Designing a minibinder against a cyclic nucleotide-binding domain

We begin with a minibinder of 69 residues, which rests its first and third helices on a patch of strands and loops. That patch belongs to our target, a cyclic nucleotide-binding domain-containing protein from Pseudomonadota.

Here is the starting design: DFIFLKGPGSMEPVFRAAVQLALDGKDKEAIEVFERLLKESENFPGDSEQKIRAAAKELLDILEKAAAQ

And here is the target, possibly one domain of the full protein: MNLAELFRHETDLQPLQAGQTLFNEGEKGELMYVLMSGQASIFVRGKLVEIAEAGAMVGEMAMIDDVTRTATVIAMTDCTLLPLDRRRFNFLVQQTPNFALHVMRVIADRLRRVDAIL

Co-folded model of the target and the binder:
């Protein structure tokens, strides 16, 4: 599933400049984000675990009742992001069941990466 | 050994090499490359160079803090 293609017509994108932090591990945040352009780094406990590219999601754990950030996300280039709140997320799950499967796969893959590093 | 910067245009490949080292778990090597990149680029005036420097500073900060623990 290509989330950048799915949301290609969205106009309410949030910019993030190279070197800016989207959020830090341990912070509270209620939004998930879809990376629409650029590249961002994902750190867990000081380890670089993933380079997020267009179509990637970050902050997805906030959609599963835990608003405490489990990673630090920093722009490596200028980025644009689509913010999604829980209401919009729940609507997408209802409209597009494969979206829920995609989110579960992303979480499972990230868990494996963190487990292998830490 | 990594090749030192030949000018502003060589910053991006050096930055990406440091990021790949960190992704491979080679944090000490990544830190050294980021440090060299920032030292060799401190007088480069361009906007693209400043963006690379901004990202390198933040990634280096996280890696250094983790290494100190």
């Amino acid at each position: 599933m290509n989330l950048a293609e799915l949301f290609r017509h969205e106009t309410d994108l949030q910019p993030l400049q190279a070197g800016q932090t989207l959020f830090n591990e341990g912070e509270k945040g209620e939004l998930m984000y879809v990376l629409m352009s650029g590249q961002a780094s994902i750190f867990v406990r000081g380890k670089l675990v993933e380079i997020a590219e267009a179509g990637a999601m970050v902050g997805e754990m906030a959609m599963i009742d835990d608003v405490t950030r489990t990673a630090t996300v920093i722009a490596m280039t200028d980025c644009t992001l689509l913010p999604l709140d829980r209401r919009r997320f729940n609507f997408l799950v209802q409209q597009t069941p494969n979206f829920a499967l995609h989110v579960m796969r992303v979480i499972a893959d990230r868990l494996r990466r963190v487990d292998a590093i830490l | 050994d990594f090749i030192f910067l030949k000018g502003p245009g060589s910053m991006e490949p050096v930055f990406r090499a440091a990021v790949q080292l960190a992704l491979d778990g080679k944090d000490k090597e990544a830190i050294e490359v980021f440090e060299r990149l920032l030292k060799e680029s401190e007088n480069f005036p361009g906007d693209s160079e400043q963006k690379i420097r901004a990202a390198a500073k933040e990634l280096l900060d996280i890696l250094e803090k983790a290494a100190a623990q």

Every structure and change in binding here comes from a computed prediction of the interface, and none is measured.

On binder helix 1, F15, V19, A22 and L23 cover the target's hydrophobic L48, I51 and M76. On helix 3, A55, E58, L59, I62, L63 and A66 spread over target M76, G19, I74, F43 and G46. Around them, binder R16 hydrogen-bonds to target Q39, while binder D27 and K51 form salt bridges with target K47 and D78, respectively. We build each candidate from the best design so far, which we call the parent sequence.

1. The candidate with A22I and A66Q shows far poorer predicted binding. In the parent sequence, these alanines sit against target L48 and G46, respectively. With both enlarged, the binder cannot be placed reliably. Crowding is plausible, though we cannot separate the two swaps here.

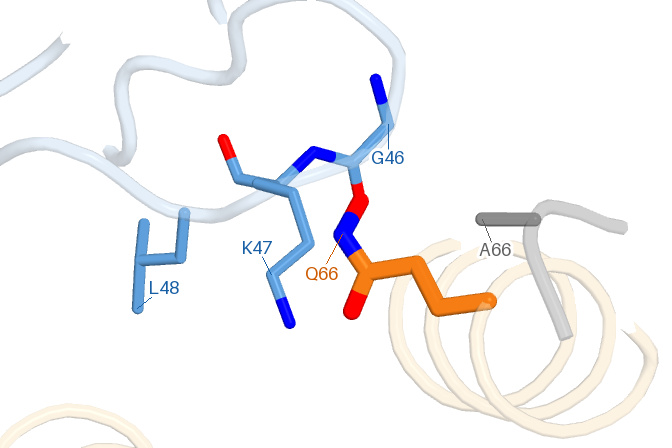
A66Q near target G46, K47 and L48, with the old side chain gray, the new one orange and target residues blue. Each close-up shows one of several predicted models, with close polar atoms joined by dashes; the discussion ignores those that don't recur across predictions.

2. With L23A in place, the binder is predicted to fall far short of the parent sequence. The leucine reaches from helix 1 to target L48 and I51. Alanine presumably cannot span that gap, and no convincing arrangement of the pair emerges.

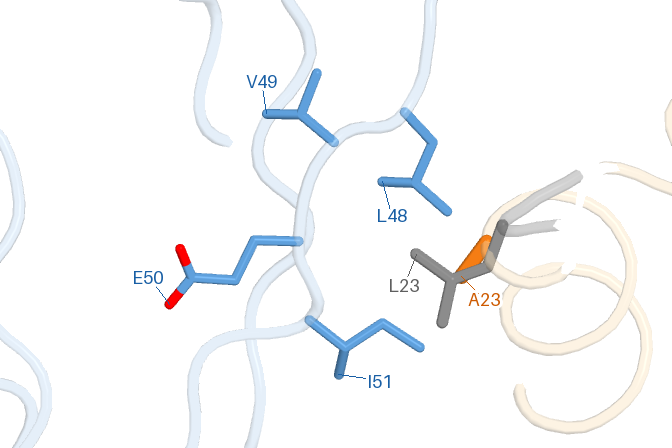
L23A beside target L48, V49, E50 and I51.

3. A22M is worth a look, because it impairs modelled binding. Methionine keeps the contact with target L48 and adds target F43, but binder L63 loses F43 and binder L59 loses target I74. The longer side chain seems to gain its contact at the expense of helix 3.

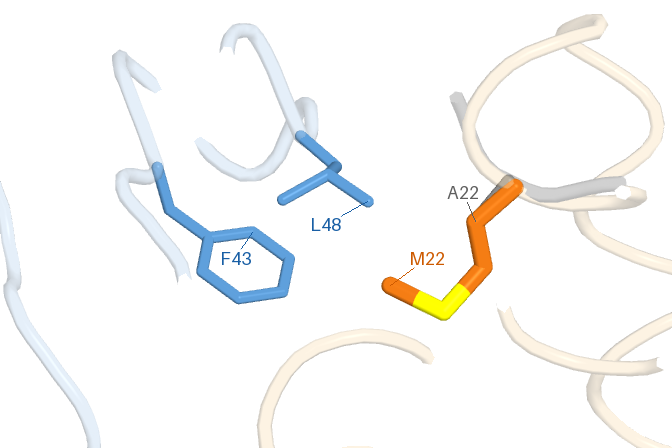
A22M with target F43 and L48.

4. S48E improves predicted binding. This binder position lies on helix 3, and neither serine nor glutamate touches the target consistently, so the contacts don't explain the gain. Glutamate's greater preference for helices may help. We carry S48E forward.

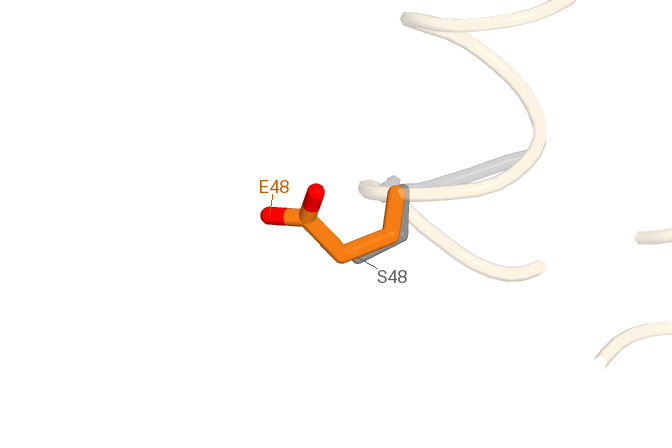
S48E, with no target residue near enough to draw.

5. Next we assess L63V with A66R, and the computed verdict is strongly detrimental. Binder L63 normally leans on target F43, and A66 on target G46. This candidate's placement is uncertain. Valine may be too short, arginine too bulky, or both.

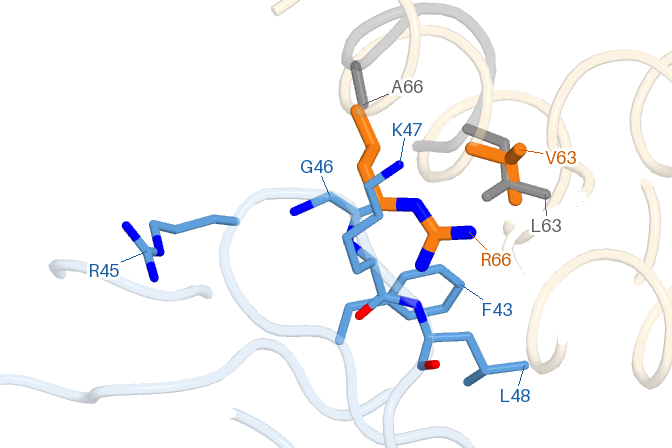
L63V and A66R, overlaid on the earlier pose, near target F43 and G46.

6. Versus the parent sequence, the L59N candidate is expected to be much the weaker binder. The leucine on helix 3 lies against target F43 and I74. Asparagine offers a polar amide, probably costly to bury there, and we get no dependable picture of the complex.

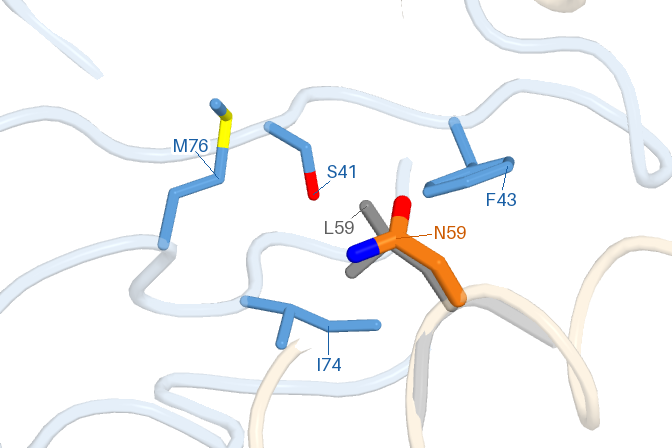
L59N, overlaid on the earlier pose, with target S41, F43, I74 and M76.

7. The L23I candidate shows much poorer modelled binding. In the current parent sequence, L23 touches target L48, E50 and I51, whereas the isoleucine version finds no clear seat. Both side chains are hydrophobic and equal in size, which suggests that the position of the branch matters.

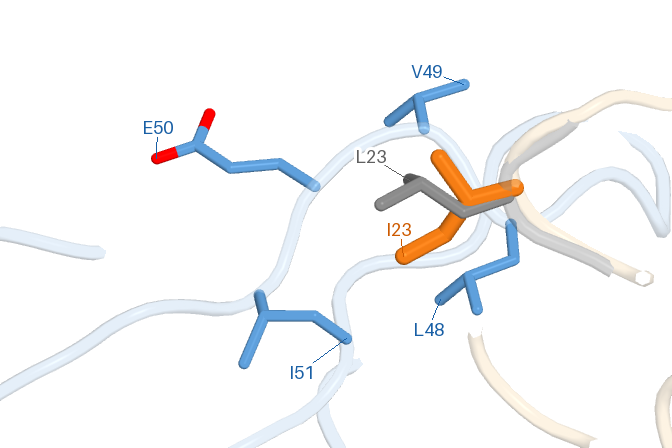
L23I, overlaid on the earlier pose, beside target L48, E50 and I51.

8. With L23T and D27F in place, the binder is predicted to underperform the parent sequence by a wide margin. We give up the leucine on target L48, E50 and I51, along with the charge on helix 2 that pairs with target K47. Either loss could explain why the binder's position becomes uncertain.

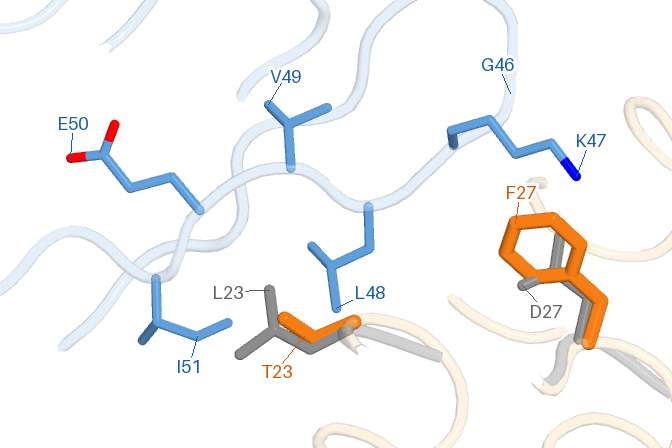
L23T and D27F, overlaid on the earlier pose, near target K47, L48, E50 and I51.

9. A22L with K51E deserves a look, because it severely impairs predicted binding. Binder A22 meets target L48, while K51 on helix 3 rests on target A18 and pairs with target D78. Leucine could crowd the first site, and glutamate could be repelled at the second, but we have no trustworthy structure to check.

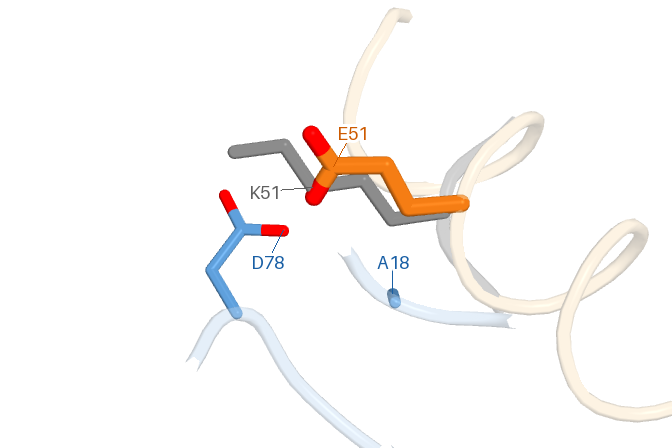
K51E, overlaid on the earlier pose, with target A18 and D78.

10. A66Q, now on its own, greatly weakens predicted binding. Alanine lies against target G46, and since glycine has no side chain, helix 3 approaches the backbone itself. With glutamine, no reliable placement remains, probably for lack of room. This swap alone could therefore account for our first candidate's result.

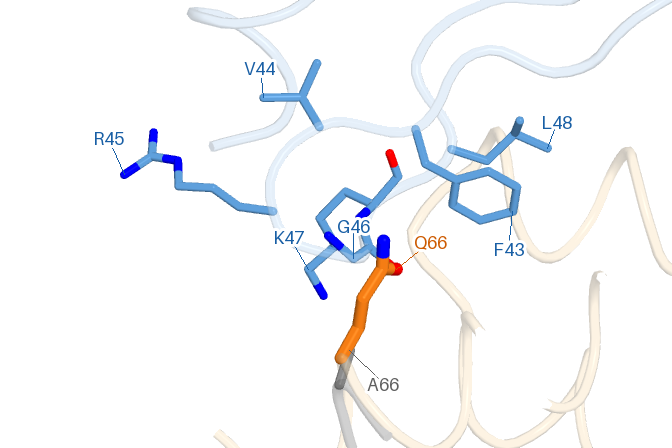
A66Q, overlaid on the earlier pose, beside target F43 through L48.

11. We turn to L23Q, and the computed verdict is heavily detrimental. Glutamine puts a polar tip where leucine nestles against target L48, E50 and I51, and the complex is left poorly defined. Reach alone is apparently not enough here.

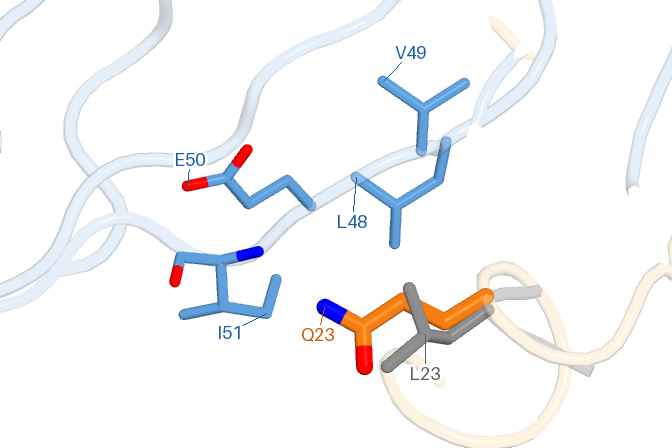
L23Q, overlaid on the earlier pose, with target L48, E50 and I51.

12. Versus the parent sequence, the R16I candidate is predicted to bind far more weakly. Arginine on helix 1 hydrogen-bonds to target Q39, which an isoleucine side chain cannot do. The binder's placement becomes doubtful, so this polar link may help hold it in register.

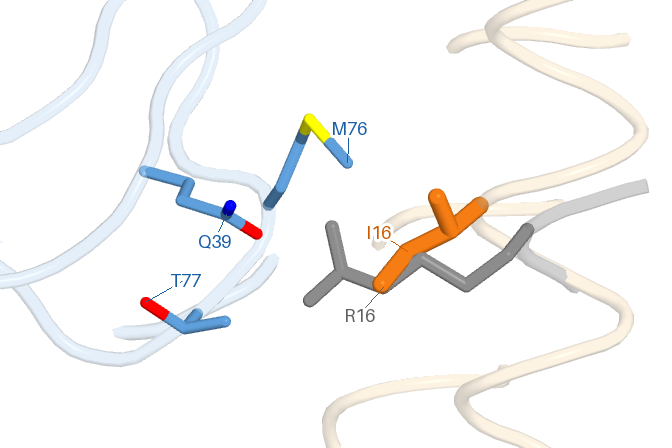
R16I near target Q39, M76 and T77.

13. The L59I candidate shows better predicted binding. Leucine touches target F43 and I74, while isoleucine keeps only F43, and binder L63 also loses its contact with F43. Those losses don't explain an improvement, though the new shape may sit more comfortably against the ring. L59I joins S48E in the parent sequence.

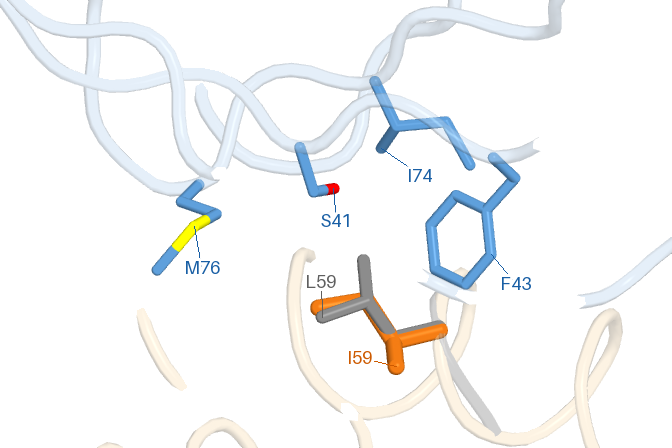
L59I with target S41, F43, I74 and M76.

14. With F15M in place, the binder roughly matches the parent sequence in predicted binding. Phenylalanine on helix 1 rests on target M76, which the new methionine only grazes. Perhaps binder V19 and A55 cover M76 well enough already. We keep F15.

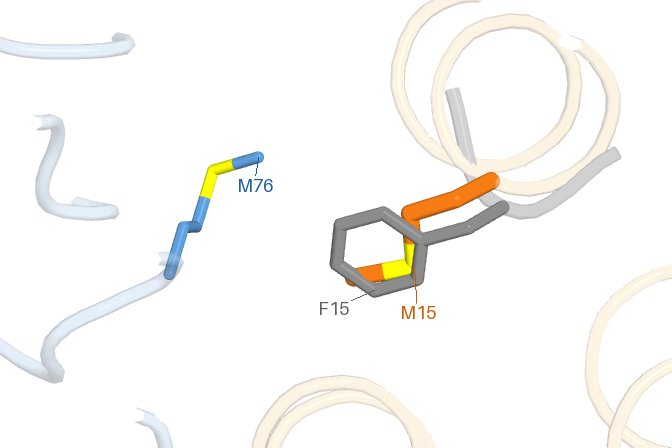
F15M beside target M76.

15. E58S with I62V is worth a look, because it improves modelled binding. Serine keeps glutamate's contacts with target G19 and I74 and adds a hydrogen bond to the G19 backbone. One helical turn along, valine stays on target F43 and G46 but lets go of I74. The new bond or the reduced bulk could help, and we cannot credit either swap alone. Both go forward.

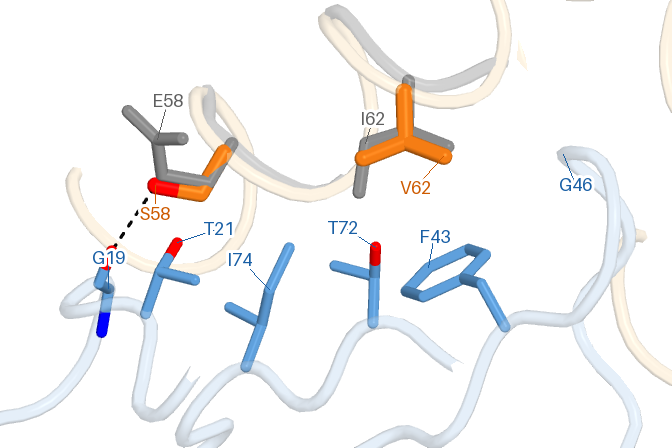
E58S and I62V near target G19, F43, G46 and I74.

16. D27R with S58P weakens predicted binding. The salt bridge to target K47 gives way to two positive charges close together. Proline still touches target G19 and I74, but it loses the hydrogen bond and may strain helix 3. Either swap could be responsible.

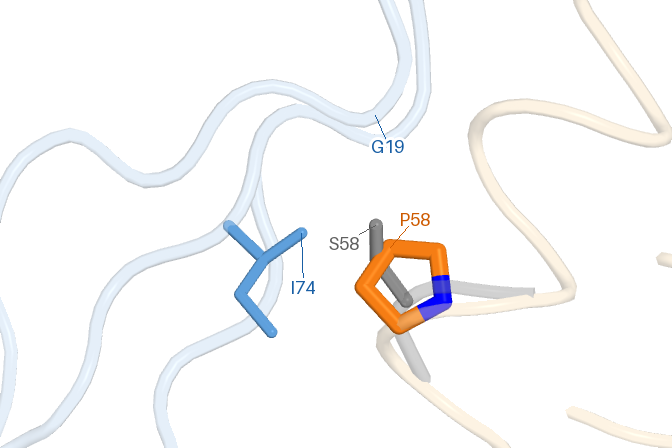
S58P with target G19 and I74.

17. For I59Y, the computed verdict is detrimental. Tyrosine retains isoleucine's contact with target F43, and it also touches and hydrogen-bonds to target S41. We might infer that fitting the large ring costs more than the extra bond returns.

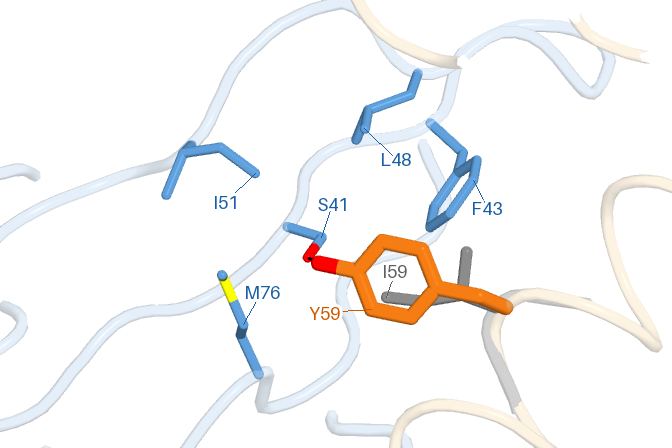
I59Y among target S41, F43, L48, I51 and M76.

18. Versus the parent sequence, the candidate with R16F and S58L is expected to be the weaker binder. The hydrogen bonds to target Q39 and G19 disappear, and the binder moves to another surface. There F16 meets target A108, L111 and R112, while L58 meets target E60, M61, M63, I64, F89 and I107. Trading two polar side chains for greasy ones may favor this other patch.

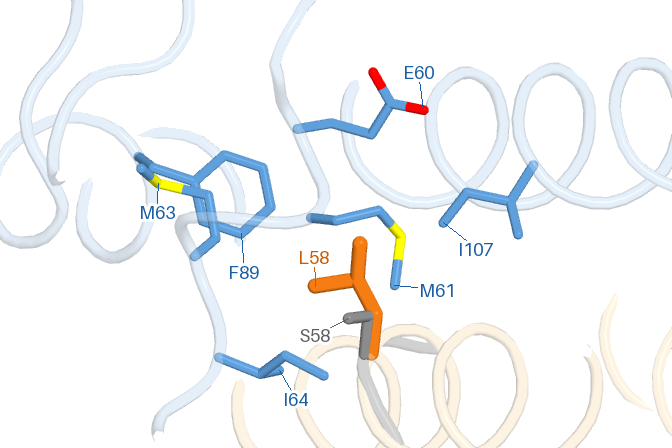
S58L near target E60, M61, M63, I64, F89 and I107, with the old binder overlaid on the new pose.

Our best design overall is candidate 15, which carries S48E, E58S, L59I and I62V. It is predicted to bind far better than the starting design, and its interface is modelled with confidence.

Here is its sequence: DFIFLKGPGSMEPVFRAAVQLALDGKDKEAIEVFERLLKESENFPGDEEQKIRAAAKSILDVLEKAAAQ

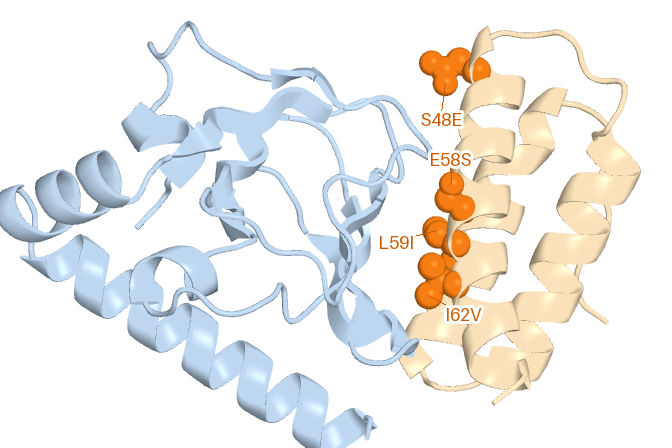
The final complex, with the target pale blue, the binder pale orange and side chains that differ from the start as orange spheres.

So what does this target want from a binder? The predictions favor a closely fitted hydrophobic center. On helix 1, that means leucine at 23 against the target strand from L48 to I51, where alanine, isoleucine and glutamine all fare far worse. Binder F15, V19 and A55 cover target M76. Position 15 tolerates methionine, and the other two are untested. On helix 3, isoleucine at 59 suits target F43 better than leucine, asparagine or tyrosine does.

They also favor small side chains where the surfaces appear to come close: alanine at binder positions 22 and 66, against target L48 and G46, and the pair S58 and V62, with serine bonding to the backbone of target G19. At the rim, they favor keeping binder R16, D27 and K51 opposite target Q39, K47 and D78, although our evidence for the salt bridges comes only from double swaps. Glutamate at binder position 48 helps without any lasting contact.

What the predictions discourage is extra bulk at the tight spots, polar groups in the hydrophobic center and, probably, like charges facing each other or greasy replacements for the polar links. An added contact is no guarantee of better predicted binding, so we should judge each swap by how the whole interface fits.